Q: What chemical problem does this site pose for a binder?

A: The target, a DUF600 family protein from Mycobacteriaceae, presents a helical surface where glutamates sit right beside leucines and a methionine. A binder has to cover the greasy side chains without leaving the acidic ones short of water or polar partners. Here the binder is a nanobody. All structures and binding effects are computed predictions and may be mistaken.

Q: These are the sequences, numbered sequentially along each chain rather than by an antibody scheme.

Target: MEASVVSSVKFHLTMPDGSVKQEFAPSNQACTEFGELRELMATPEHGTWLSATLTLTREGNFSYDFNYDNKPNWGSPEPTVDAFIEDLEKYPRPESEIPEWYPRKG

Starting nanobody: QVQLQESGGGLVQPGGSLRLSCIASGRTSNVNAVGWFRQVPGKERTFVSGIFWGRGRTYYVNSVKGRFTISRDRAKNTVYLQMNSLKPEDTAVYYCAARDSLTRRVYWGQGTQVTVSS

Structure prediction before any mutation:
Amino acid sequence: MEASVVSSVKFHLTMPDGSVKQEFAPSNQACTEFGELRELMATPEHGTWLSATLTLTREGNFSYDFNYDNKPNWGSPEPTVDAFIEDLEKYPRPESEIPEWYPRKG
Amino acid sequence: QVQLQESGGGLVQPGGSLRLSCIASGRTSNVNAVGWFRQVPGKERTFVSGIFWGRGRTYYVNSVKGRFTISRDRAKNTVYLQMNSLKPEDTAVYYCAARDSLTRRVYWGQGTQVTVSS
Repeated sequence: MEASVVSSVKFHLTMPDGSVKQEFAPSNQACTEFGELRELMATPEHGTWLSATLTLTREGNFSYDFNYDNKPNWGSPEPTVDAFIEDLEKYPRPESEIPEWYPRKG
Repeated sequence: QVQLQESGGGLVQPGGSLRLSCIASGRTSNVNAVGWFRQVPGKERTFVSGIFWGRGRTYYVNSVKGRFTISRDRAKNTVYLQMNSLKPEDTAVYYCAARDSLTRRVYWGQGTQVTVSS
């Protein structure tokens, strides 16, 4: 069911002035689809994203924000060091593209 | 093995349109998603748009939303990217990529150049 133990996906419903009215987690089906999207978006040059935020407005406009470098806010619990190592093996990046906060062996 | 061939690139003026095609061949029976990516020389390849077979869900980066449309012709085993209202910043080599749902591998095409210039 879960696409990845290290990624985080959130939905924001916003007011016309841009303020966040509501934040919610994706459904199980949406989680599966975002996991598949994460796999599709992977490249050797940049790996894949670590978190995504979908923003919706009352007018029906939406946007995606894909975060490759910043530490996501998973809440509790956070992923294990081994999960981060496994994810980097699955979706490698050049050393210069690995965030400093990213747990690694060694 | 999945082979992908992009076509439809070219030179176009700002405000113009192009339609890219990505034709898949080989062992395509488990392909369930195709994405378009673009790359400017000296920069990373970046995601542009994707389409998934299941519910037909489509994804677009913010810079192209409302201008680009991804679609699929199942009979021709082809995915299209209709690019309207083109801007100089859309200039790049465009690649398609296909995801095999069984192996979870992603396969890449060779790219097609899009140039938006006066």

How do they meet?

A: The nanobody's F37, F47, F52 and Y59 cover a patch that includes target L37, L40, M41 and Y64. Its R57 pairs with target E33, and its R99 and R104 with target E39. Every mutation is in the nanobody, and each step is built on and compared with the running best.

Q: What does W53L do in CDR2?

A: It is predicted to bind more tightly and becomes the running best. Neither side chain touches the target steadily, so the effect may be indirect. Nanobody N32 gains a hydrogen bond to target E36 and nanobody Y59 gains one to target E33, while the neighbouring F52 trades target L40 for E33.

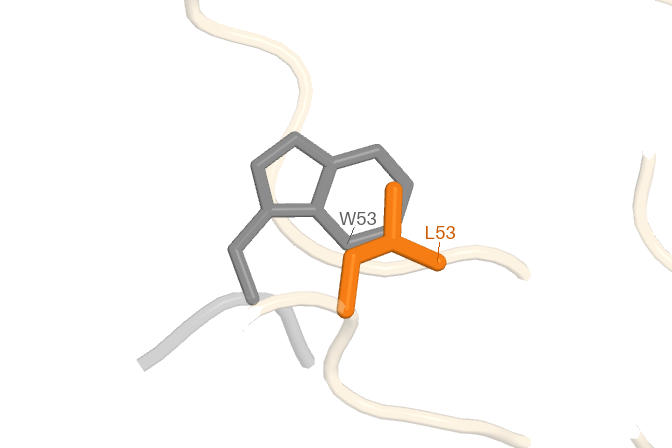
W53L, with no target residue near enough to draw; close-ups show the old side chain in gray, the new in orange and target residues in blue. Here and below, any dashes link polar atoms that lie close in one sampled model; some don't hold up in repeat predictions, and the text doesn't count them.

Q: What about R99K in CDR3?

A: This is predicted to be strongly deleterious. R99 lies against target E36 and E39 and forms salt bridges with both, whereas the lysine variant has no reliable pose. Lysine keeps the charge, so arginine's broad, flat guanidinium group may matter for spanning two carboxylates.

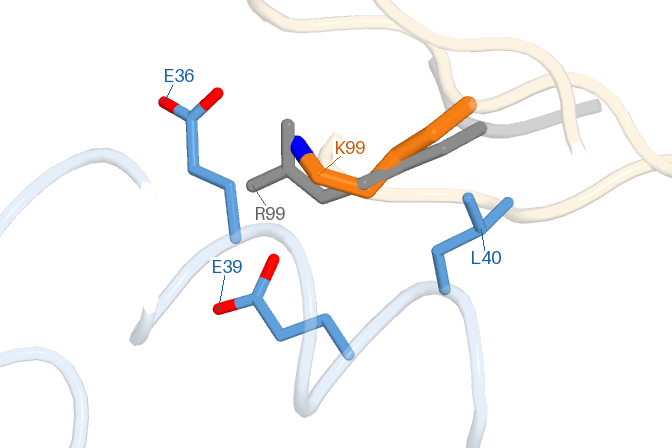
R99K beside target E36, E39 and L40.

Q: And A97Y, at the base of CDR3?

A: The variant is predicted to bind far more weakly. Alanine only grazes target L40, and with tyrosine the complex cannot be modelled with confidence. The ring may be too large for the space.

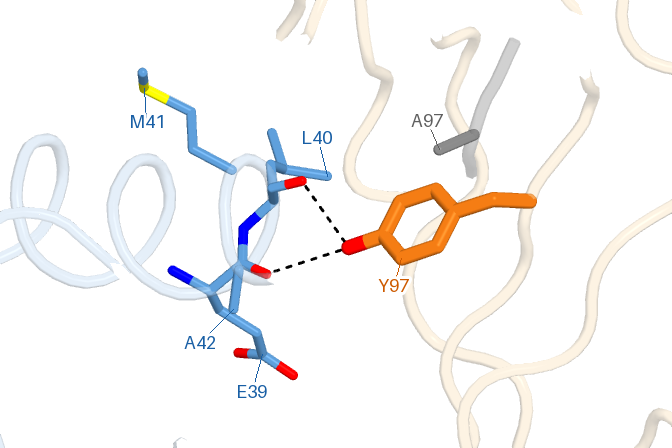
A97Y with target E39, L40, M41 and A42.

Q: How does V34I+R57W+V106S fare, with a change in each CDR?

A: Together they are predicted to be highly deleterious, and no dependable pose emerges. Tryptophan cannot replace the salt bridge from R57 to target E33, a plausible cost. Both valines lightly touch target L40, though, and the three effects cannot be separated.

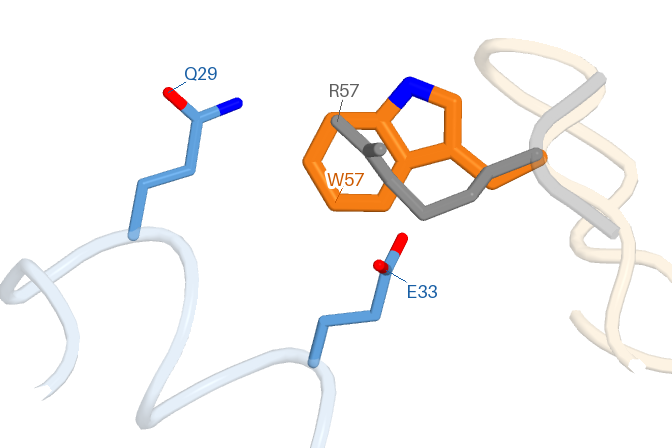
R57W near target Q29 and E33, with the variant overlaid on the earlier pose.

Q: What happens with R99Q?

A: It is predicted to bind much more weakly, with no convincing pose. Glutamine can donate hydrogen bonds, but it is shorter and uncharged, so it cannot reproduce the salt bridges to target E36 and E39.

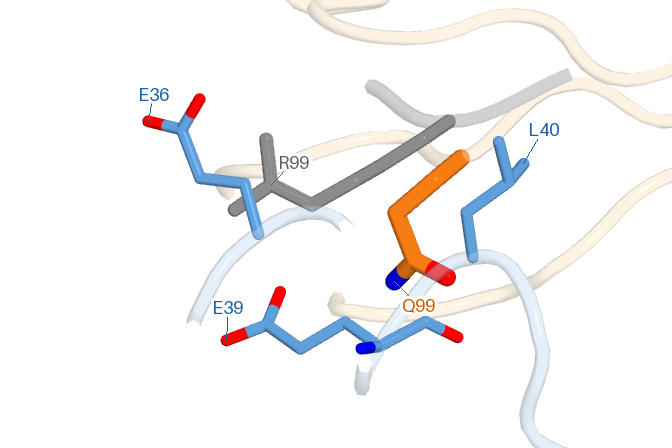
R99Q next to target E36, E39 and L40.

Q: What comes of N32G+R55W+V106I?

A: The combination is predicted to be strongly deleterious. Glycine removes the side chain that hydrogen-bonds to target E36, tryptophan adds bulk where R55 rests on target Q29, and isoleucine enlarges a residue near target E39 and L40. The resulting pose is uncertain, and any of them could be responsible.

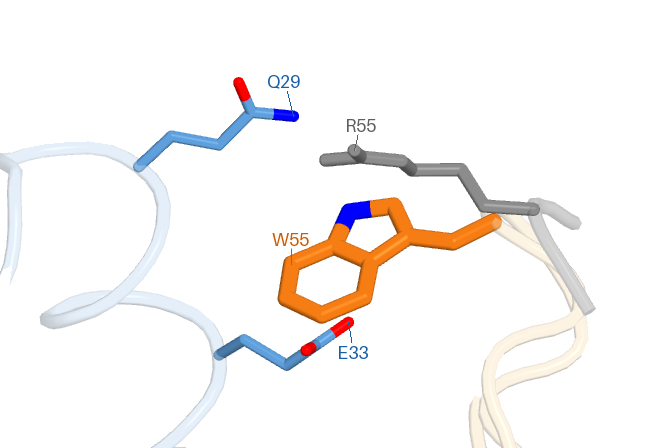
R55W near target Q29 and E33, with the variant placed on the earlier pose.

Q: And R99A?

A: This variant is predicted to bind far more weakly, again without a trustworthy pose. A methyl group offers neither charge nor reach toward target E36 and E39. Along with lysine and glutamine, it suggests a specific need for arginine.

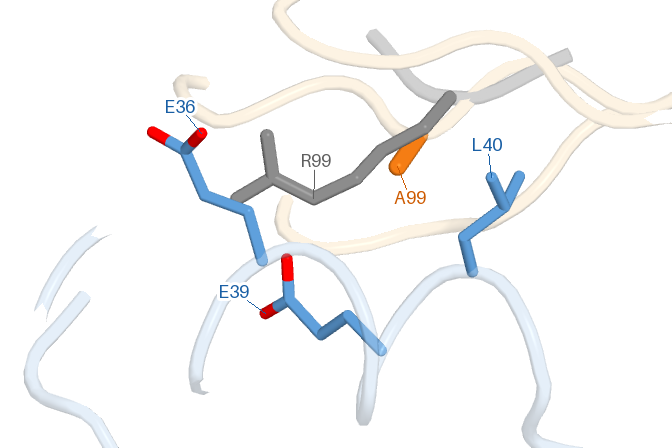
R99A alongside target E36, E39 and L40.

Q: What does R104H do, further along CDR3?

A: It is predicted to bind more weakly. R104 forms a salt bridge with target E39 but also sits near the like charge of target K90. Histidine, mostly neutral, rests against K90 and gives up the bridge, which seems to be worth more than the relief from repulsion. Nanobody Y59 also loses its hydrogen bond to target E33.

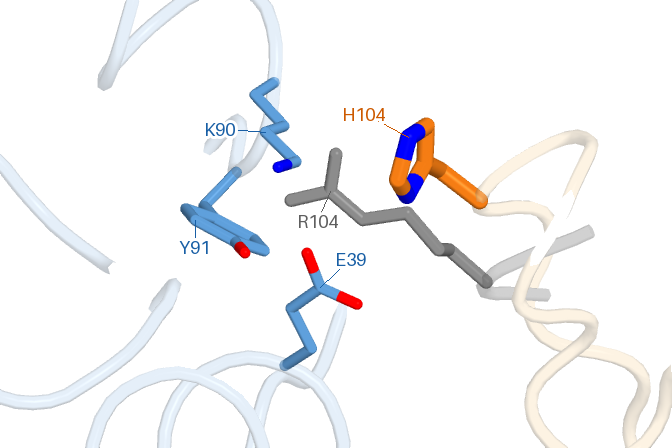
R104H with target E39, K90 and Y91.

Q: How about F52Y in CDR2?

A: The mutation is predicted to be deleterious. F52 lies against target E33, E36 and L37. Tyrosine hydrogen-bonds to target E39 and the backbone of E36, but the pose shifts, and nanobody N32 and Y59 lose their hydrogen bonds. Satisfying the new hydroxyl appears to cost more than it returns.

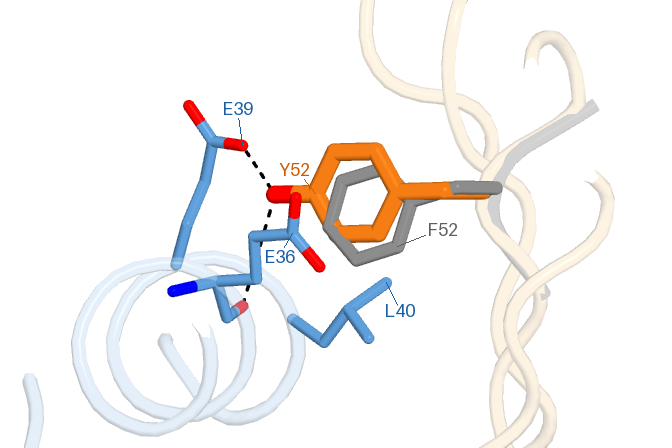
F52Y with target E36, E39 and L40, the old binder overlaid on the new pose.

Q: What is the result of A33T+Y59N+V106P?

A: The trio is predicted to bind much more weakly and yields no reliable pose. Nanobody Y59 covers target E33, F34, L37 and Y64, a largely nonpolar surface that asparagine may suit poorly. Threonine adds a polar group near target L40 and proline constrains CDR3, so the cause stays open.

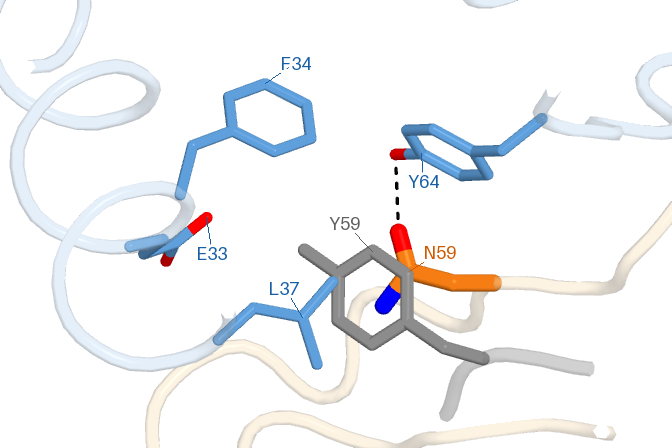
Y59N among target E33, F34, L37 and Y64.

Q: And A33P+F52Y+Y59R?

A: This set is predicted to be severely deleterious, with the pose unresolved. F52Y is already unfavourable alone. In addition, proline may distort CDR1 near target L40, and arginine brings a charge toward target L37 and Y64, but their shares are unknown.

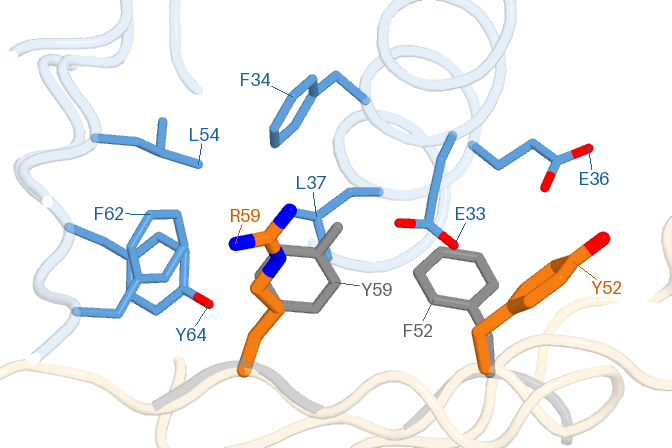
Y59R and F52Y near target E33, F34, E36, L37 and Y64, with the variant laid over the earlier pose.

Q: What about A33L+Y59V+A97V?

A: These mutations are predicted to be beneficial, and all three carry into the new running best. Where both alanines only brush target L40, nanobody L33 now packs against E36, L37 and L40, and V97 against L40. Nanobody V59 gives up the hydrogen bond to target E33 but contacts L37, Y64 and F66. Better coverage of the hydrophobic patch probably explains the gain, though this step credits no single mutation.

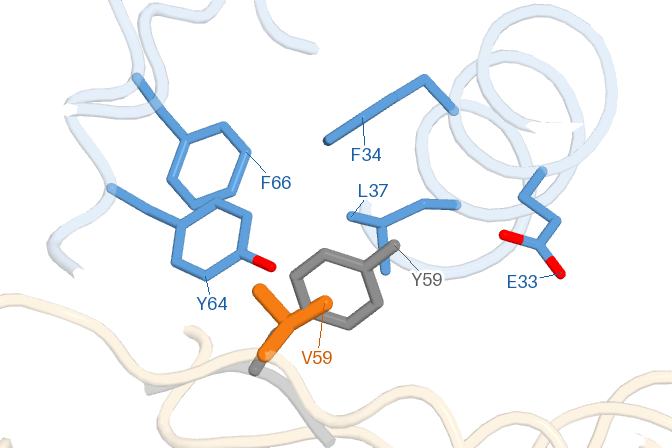
Y59V with target E33, F34, L37, Y64 and F66.

Q: What does V97M do?

A: It is predicted to bind more weakly. Valine sits snugly on target L40, while the longer methionine hardly reaches it, and nanobody L33 loses target E36 and L37. As with tyrosine here, extra size seems to disturb the fit.

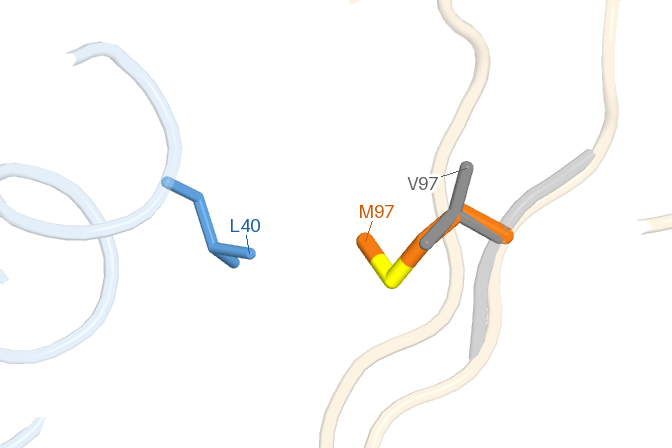
V97M beside target L40, with the old binder overlaid on the new pose.

Q: And S101A in CDR3?

A: This one is predicted to be neutral, and the running best keeps its serine. Neither residue makes a lasting contact with the target, so the hydroxyl presumably contributes little.

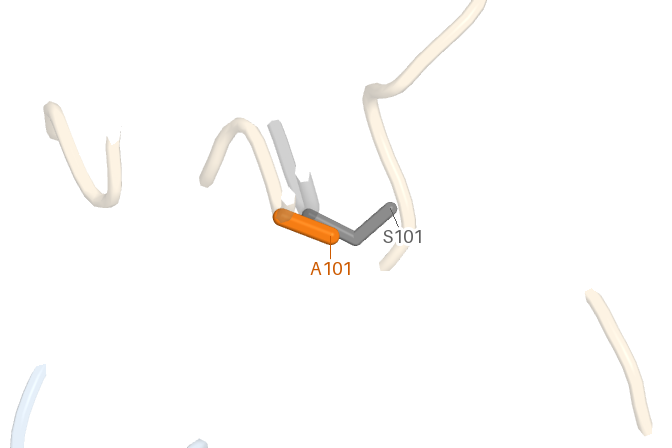
S101A, with no target residue close enough to show.

Q: How does R55V fare in CDR2?

A: The variant is predicted to bind more tightly and takes over as the running best. Arginine rests on target Q29, whereas valine only skims Q29 and E33, and a backbone hydrogen bond from nanobody T58 to target Y64 disappears. These contacts do not explain the gain.

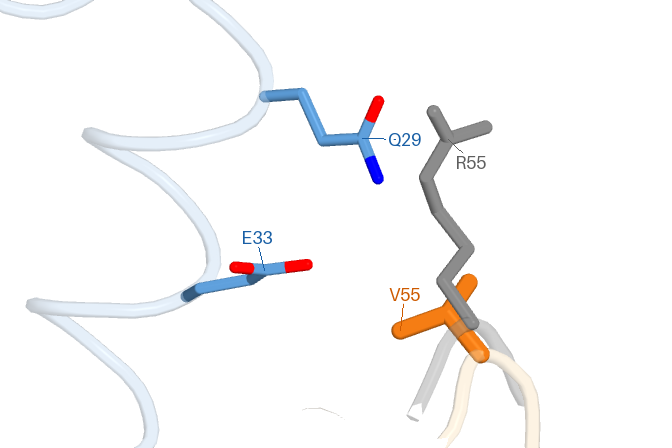
R55V near target Q29 and E33.

Q: What happens with L33A in CDR1?

A: The reversion is predicted to be strongly deleterious. Leucine's packing on target E36, L37 and L40 shrinks to a faint touch on L40, and nanobody V106 loses L40 too. This isolates one of the three earlier mutations and suggests that L33 is central to the present interface.

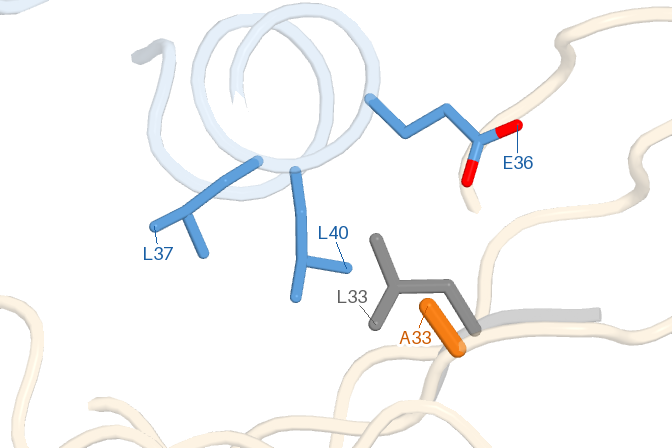
L33A with target E36, L37 and L40.

Q: What about R57G+T58R+R99K?

A: The design is predicted to bind far more weakly. Glycine forfeits the salt bridge to target E33, and R58 makes only glancing contact with target N61, F62 and Y64. Nanobody N32 also loses its hydrogen bond. K99 does keep both salt bridges to target E36 and E39 here, so lysine can reach them, and the loss cannot be pinned on one mutation.

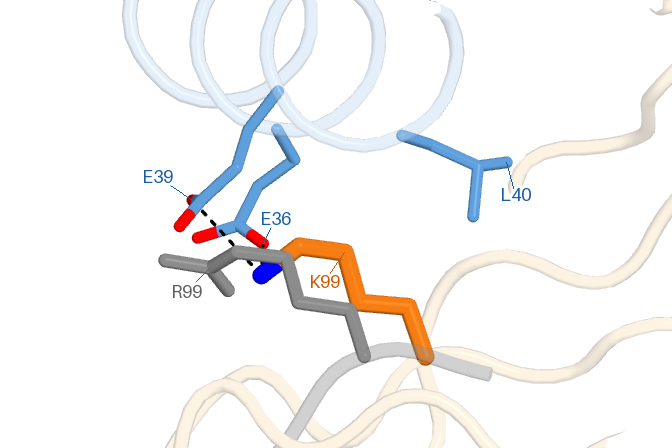
R99K beside target E36, E39 and L40.

Q: And G35P, at the end of CDR1?

A: It is predicted to be highly deleterious. Proline packs on target L40, which glycine scarcely touches, but nanobody N32 loses its hydrogen bond to target E36 and nanobody R45 its salt bridge to target E45. Proline's rigid ring and missing backbone NH may disturb the strand beneath these contacts.

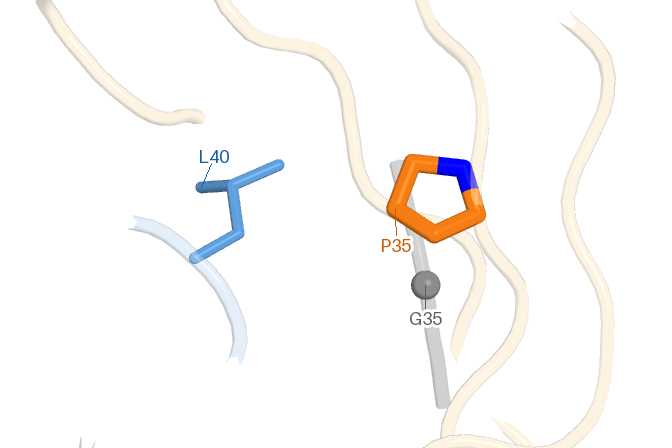
G35P against target L40.

Q: What does T58V+V97L+R99V do?

A: It is predicted to bind much more weakly, and no credible pose results. Losing R99's salt bridges to target E36 and E39 is a likely cause, given the single substitutions there. A larger residue against target L40 and the change at T58, which grazes target Y64, may also contribute.

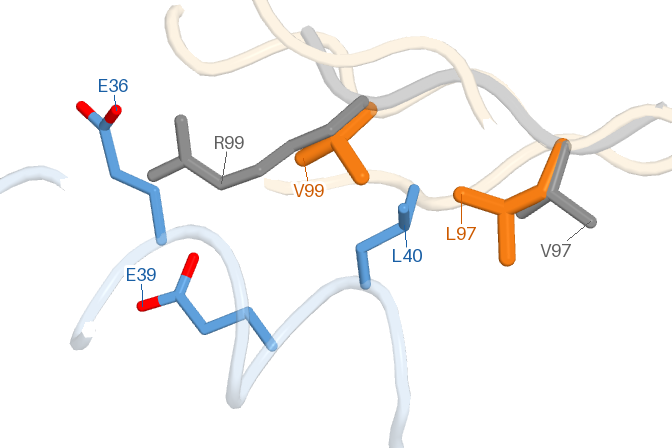
R99V and V97L near target E36, E39 and L40, with the variant overlaid on the earlier pose.

Q: Which design is the best overall?

A: It is the one carrying A33L+W53L+R55V+Y59V+A97V. It is predicted to bind far more tightly than the start, and its modelled interface is moderately confident.

Final nanobody: QVQLQESGGGLVQPGGSLRLSCIASGRTSNVNLVGWFRQVPGKERTFVSGIFLGVGRTVYVNSVKGRFTISRDRAKNTVYLQMNSLKPEDTAVYYCVARDSLTRRVYWGQGTQVTVSS

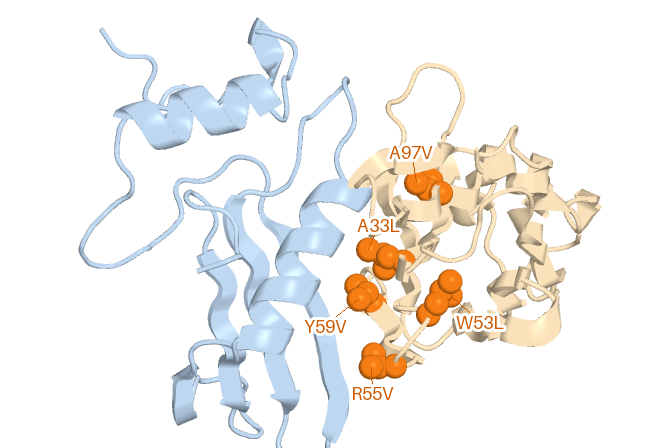
The whole final complex, with the target in pale blue, the nanobody in pale orange and side chains that differ from the start as orange spheres.

Q: So what does this target want from a binder?

A: The predictions favor well-fitted aliphatic side chains over its hydrophobic patch: nanobody L33 on target L37 and L40, and compact V97 on L40. Nanobody V59 fits against target L37, Y64 and F66, though it is never tested alone. The framework's F37 and F47, never varied, cover target M41.

Around that patch, they favor arginines facing the glutamates, above all nanobody R99 between target E36 and E39, with R104 also on E39. Nanobody R57 pairs with target E33 and N32 with target E36, but the evidence for these comes only from combined mutations. In CDR2, F52, L53 and V55 are preferred, the last two without a clear contact to explain it.

The predictions argue against replacing R99, even with lysine, and against shrinking L33, putting long or aromatic side chains at nanobody position 97, adding a hydroxyl to F52 or introducing proline at G35. A new contact is of little use when it displaces those already holding the interface together.